# Shaping a nanobody interface against a DNA helicase

A phenylalanine on a surface loop of a DNA helicase offers a binder an aromatic ring to pack against, close to a short helix that carries acidic side chains. This helicase is the target for the series of nanobody mutants below. Every structure and every effect on binding described here is a computed prediction, not a measurement.

Target sequence: MNDRETKAANAFKQRSLGRILIDFLETRRSGMSDSICLNRRGVQFWVEFKALEEWPKRASTCPMARCFEPGQIPFLRERIGWGGRGFVLAKIGTDWLLLNPMFDLFELNSRDLVEVASYAEGLDNIIQFLADLENK

Starting nanobody: QVQLVESGGGLVQAGGSLRLSCAASGFTVSDYFMAWYRQAPGKQRELVAAITSSGNAFEADFVKGRFTISRGNAKNTVYLQMNSLSVEDTAVYYCATGLKRRLDSAYSYWGQGTQVTVSS

In silico complex, binder last:
Amino acid sequence: MNDRETKAANAFKQRSLGRILIDFLETRRSGMSDSICLNRRGVQFWVEFKALEEWPKRASTCPMARCFEPGQIPFLRERIGWGGRGFVLAKIGTDWLLLNPMFDLFELNSRDLVEVASYAEGLDNIIQFLADLENK
Amino acid sequence: QVQLVESGGGLVQAGGSLRLSCAASGFTVSDYFMAWYRQAPGKQRELVAAITSSGNAFEADFVKGRFTISRGNAKNTVYLQMNSLSVEDTAVYYCATGLKRRLDSAYSYWGQGTQVTVSS
């Protein structure tokens, strides 16, 4: 993770203390997500962190076009395909988005990206959603 | 006011096709995120397909290659073309929209649903 991603991940960890157990993965295979998480209901999920300083100025620009290393999205999609849970947690400027990696996020402009987000109404709401995930 | 009315469901033999329609009023479908969900008995509602306001389409992996979402501009309608149907596709299919996005996207609107039943 770069410095901006690390700051976003630490903010998530601090705001989720007591509700989400987070293990950051220091040594990982190529494409493996930044963290494995567990809520108090026993639900495990993977989180890949992304952070951008600001929203792009042009409406046609895709904010996440160059955000993913090879294998990061395939890793999450494989876990989801096997019945697991995986998310991209993006901080763009002051906005937090919980994103479904099944969408081709790298091809979405800012408007589309917000439209497909599971939550875009602040970090506390995202944490509440993740803390409330239930086993199937 | 905002309304979504699904139609085109029914009974179909496995391997067959159906085309679902979601007629919208109170807004222009090409300006907003539109989606199809389904819910089988005893299961949670699941996303089947979606199309963004800029026209990017997504179909879930379990229907990819078989289902296609599209829009009809002249009829203010969103479609779900369903091909190669199997009994596992039996469900109530719902059309939904997120009219407001970003920090004020507190509203979602849903249709009443249309039943799709696939017999072997």

Residues are numbered sequentially along each chain, not by an antibody scheme. In the starting model, nanobody CDR2 residues T52, S54 and N56 hydrogen bond to target D112, while S53 bonds to target R111 and E115. Nanobody L47 and F58 rest on the loop phenylalanine, target F103. Each mutant is made from, and compared with, the best design so far, called the parent sequence.

## T52I

T52I is expected to be a weaker binder. In CDR2, T52 both packs against target D112 and hydrogen bonds to it, whereas the mutant has no reliably modelled binding position. Isoleucine keeps the branched shape of threonine but lacks its hydroxyl, which probably leaves the carboxylate short of a partner.

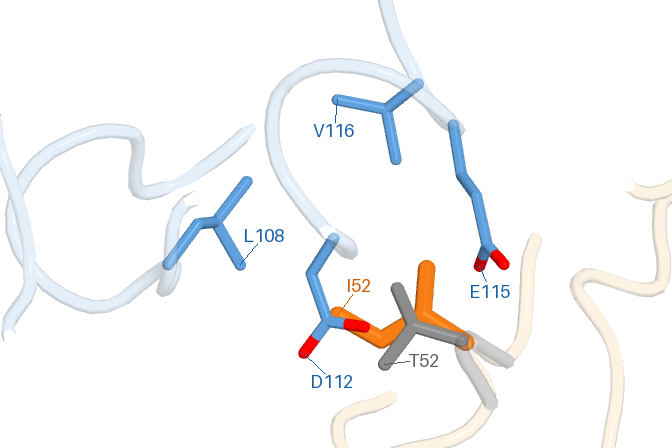
T52I, with the old side chain in gray, the new one in orange, and target L108, D112, E115 and V116 in blue. Only one of the repeated predictions is pictured each time, with dashes for its possible hydrogen bonds; only those that persist from model to model count as bonds in the text.

## R101G

R101G leaves predicted binding essentially unchanged and is not retained. The CDR3 arginine hydrogen bonds to the backbone of target E115 and A117, while glycine only grazes that stretch. These bonds apparently add little overall, perhaps because immobilizing and desolvating a long, charged side chain offsets their benefit.

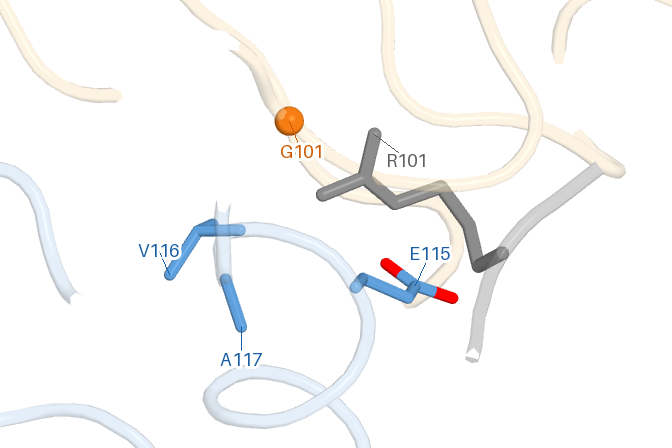
R101G near target E115, V116 and A117, with the old binder overlaid on the new pose.

## F33H/S105W

The double substitution F33H/S105W is a predicted loss. F33 in CDR1 lies against target E115, and S105 in CDR3 has no lasting contact. The mutant cannot be placed with confidence. A more polar ring at 33 or added bulk at 105 could be responsible, but the pair does not separate these effects.

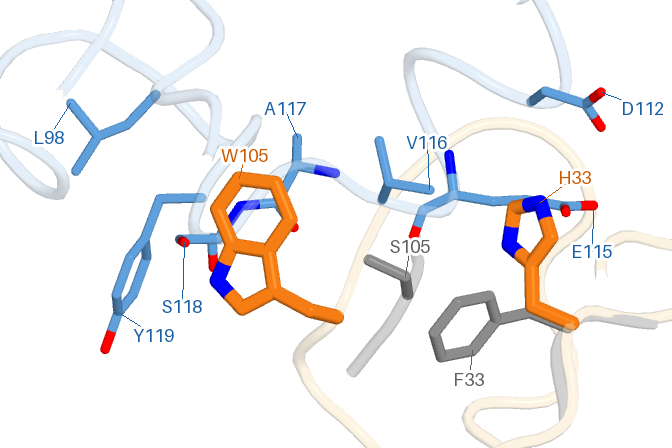
F33H/S105W overlaid on the earlier pose, near target D112, E115, S118 and Y119.

## A106K

With A106K, the nanobody is predicted to bind more weakly. A106 in CDR3 makes no consistent target contact, and the lysine mutant yields no dependable pose, so the contacts do not explain the result.

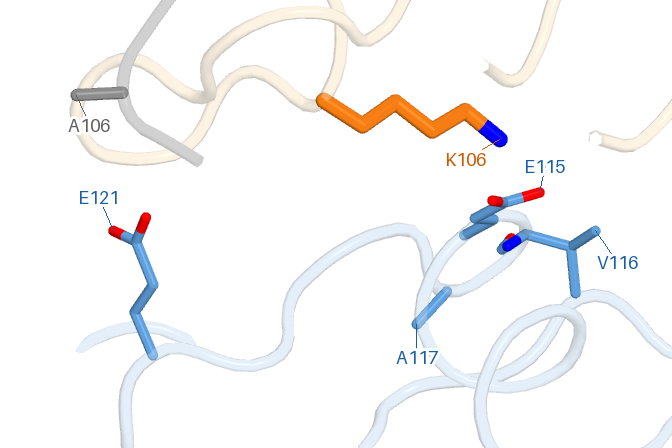
A106K overlaid on the earlier pose, with target E115, V116, A117 and E121.

## T52Y

T52Y gives a predicted loss. The threonine's packing and hydrogen bond with target D112 give way to an uncertain complex. Tyrosine has a hydroxyl, but holds it much farther from the backbone. Together with T52I, this suggests that the position needs a side chain that is both small and polar.

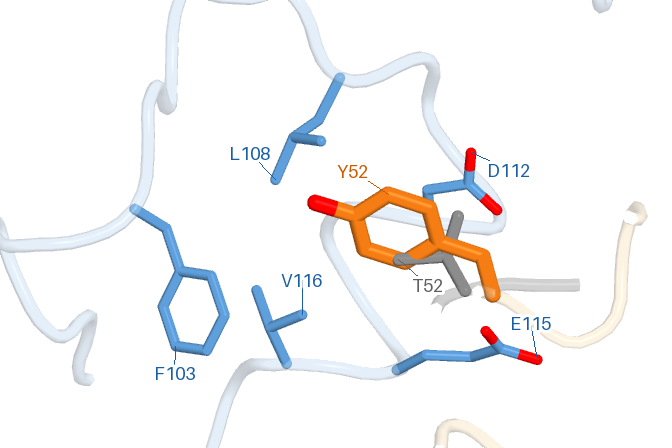
T52Y among target F103, L108, D112, E115 and V116.

## F33V

F33V is predicted to bind far more tightly and becomes the parent sequence. Valine packs against target E115, as phenylalanine does, but the whole nanobody shifts. Its F58 gains contact with target L108 and leaves M102, while its N56 loses L108. In the framework, D61 now meets target R77, and F62 meets target M102.

The smaller side chain plausibly lets the nanobody settle into a better orientation. A substitution can thus keep its own partner while rearranging contacts elsewhere.

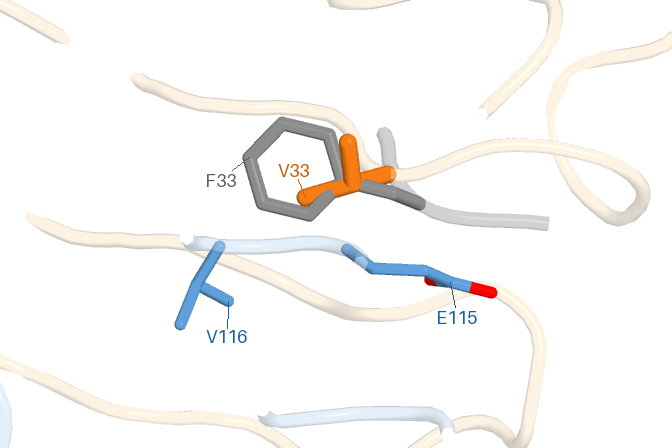
F33V beside target E115 and V116.

## A106G

A106G produces a large predicted loss. In the new parent sequence, the CDR3 alanine touches target Y119, whereas glycine holds no persistent contact. Removing the methyl group likely costs this packing and may also loosen the loop. Since lysine also fares poorly in the earlier background, a small nonpolar side chain seems to suit the position.

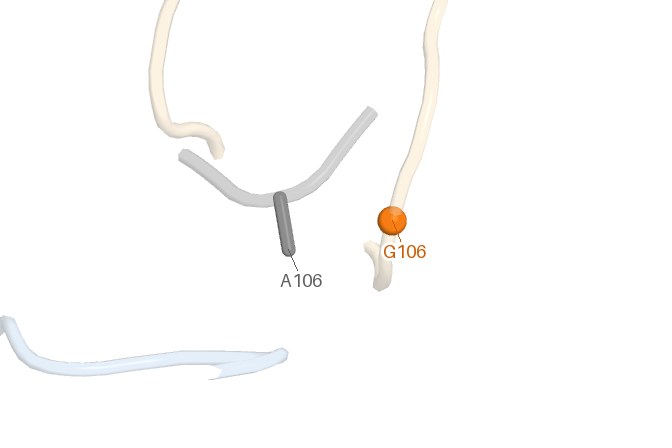
A106G with the old binder overlaid on the new pose and no target residue near enough to draw.

## R102Y

R102Y is expected to be a stronger binder and is carried forward with F33V. The CDR3 arginine has no stable partner in the parent sequence. Tyrosine packs against target A120 and E121 and hydrogen bonds to E121, a combination suited to a flat ring tipped with a hydroxyl.

Its neighbours R101 and L103 gain main-chain hydrogen bonds with target E115 and A117, respectively, although nanobody A50 loses contact with target F103. The tyrosine may help anchor CDR3 along the target backbone.

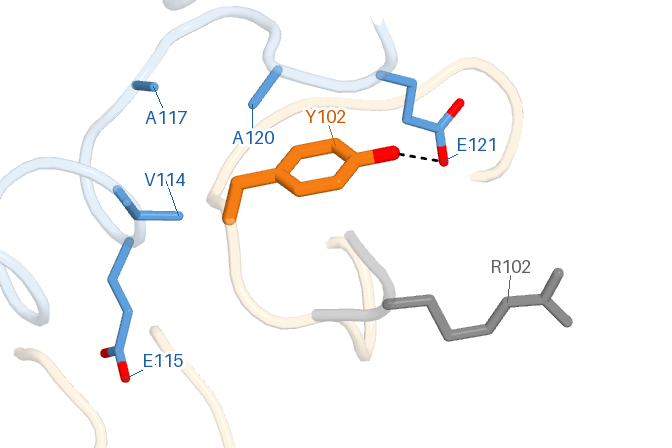
R102Y near target V114, E115, A120 and E121, with the old binder overlaid on the new pose.

## L103F

The L103F mutant is predicted to bind more weakly. In CDR3, L103 pairs its backbone with those of target E115 and A117, but phenylalanine only brushes target V114 and S118. Farther away, nanobody A50 regains target F103, while nanobody D61 loses its backbone bond to target M102 and approaches the like-charged target D104. The larger ring probably disturbs the loop: main-chain bonds can depend on the side chain's fit.

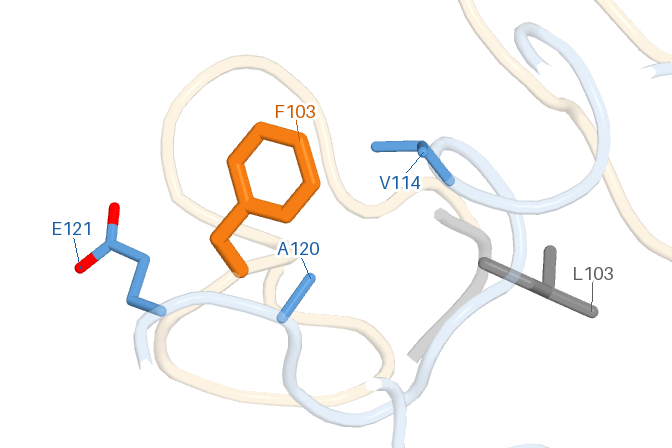
Nanobody L103F near target V114, A120 and E121, with the old binder overlaid on the new pose.

## Y102R/D104Y

Y102R/D104Y is expected to be a much weaker binder. In the parent sequence, Y102 engages target A120 and E121, and nanobody D104 rests on target S118. No trustworthy pose emerges once both CDR3 residues change. Reversing R102Y probably accounts for some of the loss, but the contribution of D104Y is unresolved.

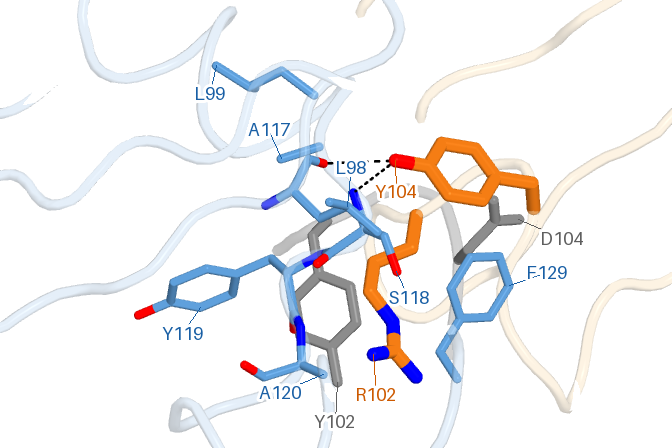
Nanobody Y102R/D104Y near target A117, S118, Y119, A120 and F129.

## S53R/L103F

For S53R/L103F, the prediction is a large loss. S53 in CDR2 hydrogen bonds to target R111 and E115, and nanobody L103 bonds to the target backbone, while the mutant's placement is uncertain. L103F alone is less damaging in the same parent sequence, so S53R appears to add harm. Arginine could crowd the serine's site and repel target R111.

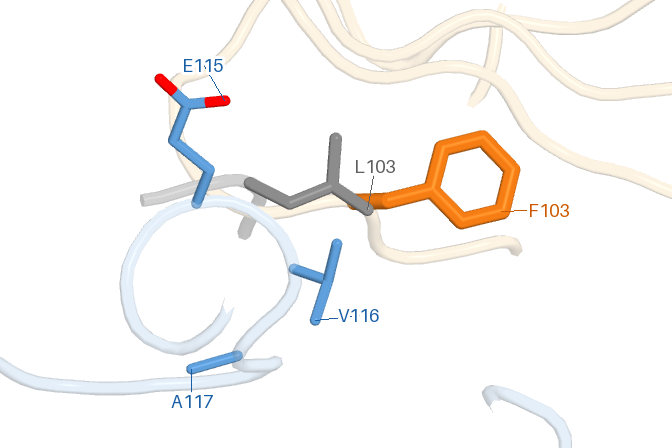
The nanobody L103F substitution beside target E115, V116 and A117.

## F58L/R101G

F58L/R101G brings a predicted gain, and both substitutions enter the parent sequence. In CDR2, F58 contacts target F103, L108 and D112. Leucine keeps the first two and trades the charged D112 for V116, giving it a wholly hydrophobic set of partners. Nanobody A50 and A60 also close in on target F103.

In CDR3, glycine gives up the main-chain bond from R101 to target E115 and only skims the surface, while L103 loses its bond to target A117. Better hydrophobic packing may outweigh these losses. R101G alone is neutral, which points toward F58L, but that comparison comes from a different background and cannot settle the credit.

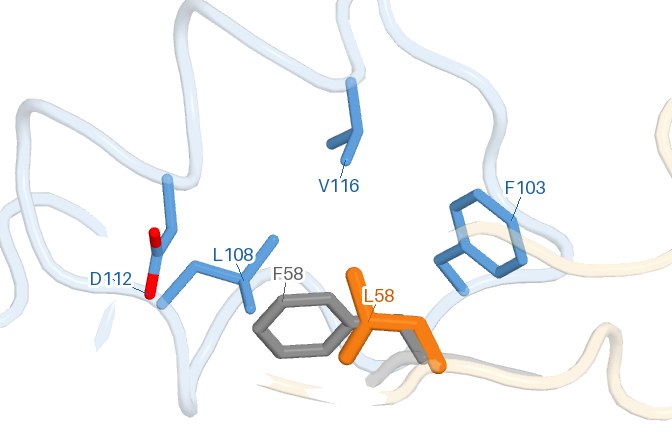
F58L among target F103, L108, D112 and V116.

## A50W

A50W is predicted to bind far more weakly. The CDR2 alanine sits against target F103. Tryptophan reaches both target F103 and D104, but the nanobody shifts. Although new contacts form, its N56 loses the hydrogen bond to target D112, L58 leaves target F103, and Q44 leaves target R85. The bulky indole seems to displace an interface that already fits.

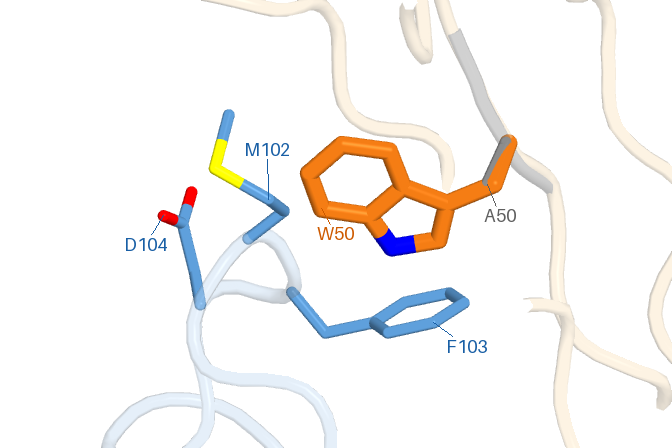
A50W near target M102, F103 and D104, with the old binder overlaid on the new pose.

## A50S/S53F

A large predicted loss follows A50S/S53F. The parent sequence uses A50 to pack against target F103 and S53 to bond with target R111 and E115; the mutant has no well-defined pose. Serine adds polarity at a nonpolar contact, and phenylalanine replaces a bonding hydroxyl with bulk. Either or both could be the cause.

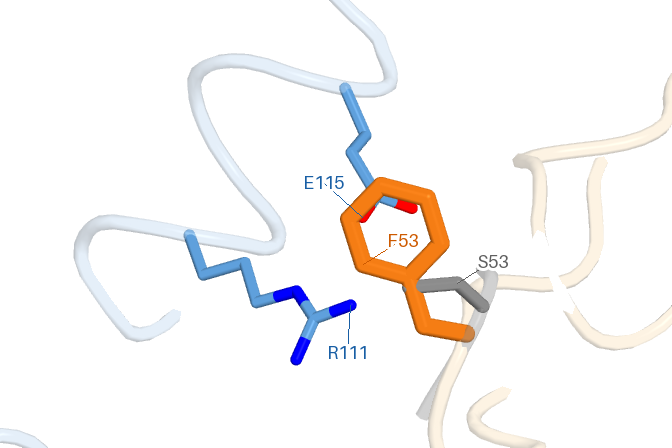
S53F overlaid on the earlier pose, beside target R111 and E115.

## L103T

L103T is expected to be a much weaker binder. Leucine's main-chain hydrogen bond with target E115 disappears, and threonine makes only glancing contact with target A117. Nanobody Y102 also loses its packing on target E115, as does A60 on target F103. With phenylalanine unfavorable too, leucine's particular shape may be what positions this part of CDR3.

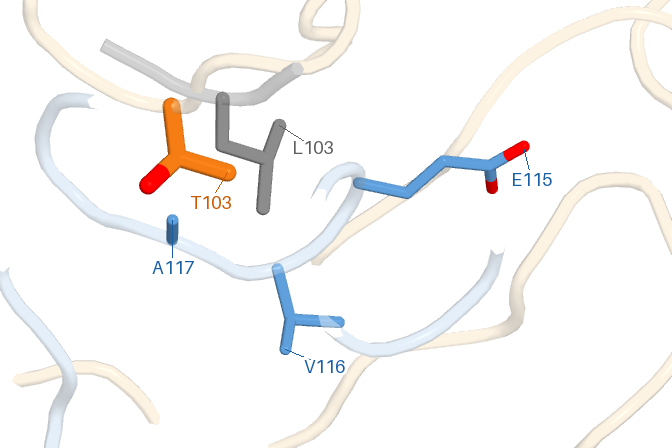
Nanobody L103T beside target E115, V116 and A117.

## What this target wants from a binder

The best design of the series is F33V/F58L/R101G/R102Y. It is predicted to bind far more tightly than the starting nanobody, and its interface is modelled with confidence.

Final sequence: QVQLVESGGGLVQAGGSLRLSCAASGFTVSDYVMAWYRQAPGKQRELVAAITSSGNALEADFVKGRFTISRGNAKNTVYLQMNSLSVEDTAVYYCATGLKGYLDSAYSYWGQGTQVTVSS

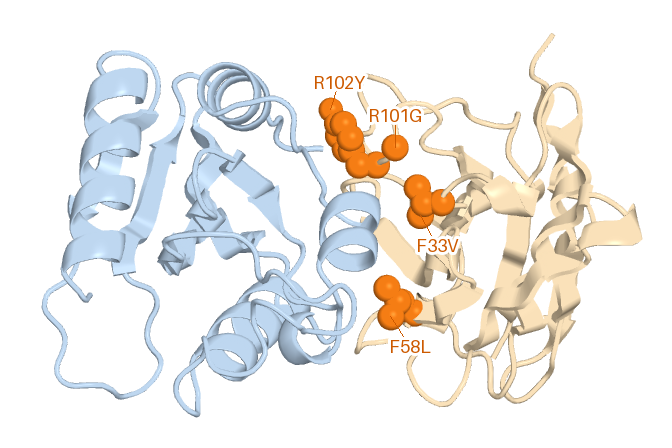
The final complex, with the target in pale blue, the nanobody in pale orange, and side chains that differ from the start as orange spheres.

The predictions favor compact polar side chains facing target R111, D112 and E115, supplied by nanobody T52, S53, S54 and N56, with valine preferred to phenylalanine at nearby position 33. Around target F103, they favor small and medium nonpolar residues: nanobody L47, A50, L58 and A60. The framework extends this surface, with F62 on target M102 and salt bridges from D61 to target R77 and from K64 to target D104.

In CDR3, the favored arrangement has tyrosine at 102 packing and hydrogen bonding at target E121, K100 forming a salt bridge to the same glutamate, leucine at 103 supporting a backbone bond to target E115, and alanine at 106. Arginine at 101 appears dispensable. The predictions argue against bulky replacements at nanobody positions 50, 52 and 53, against removing the hydroxyls that face the helix, and against replacing L103 or A106 with residues likely to reshape or loosen CDR3.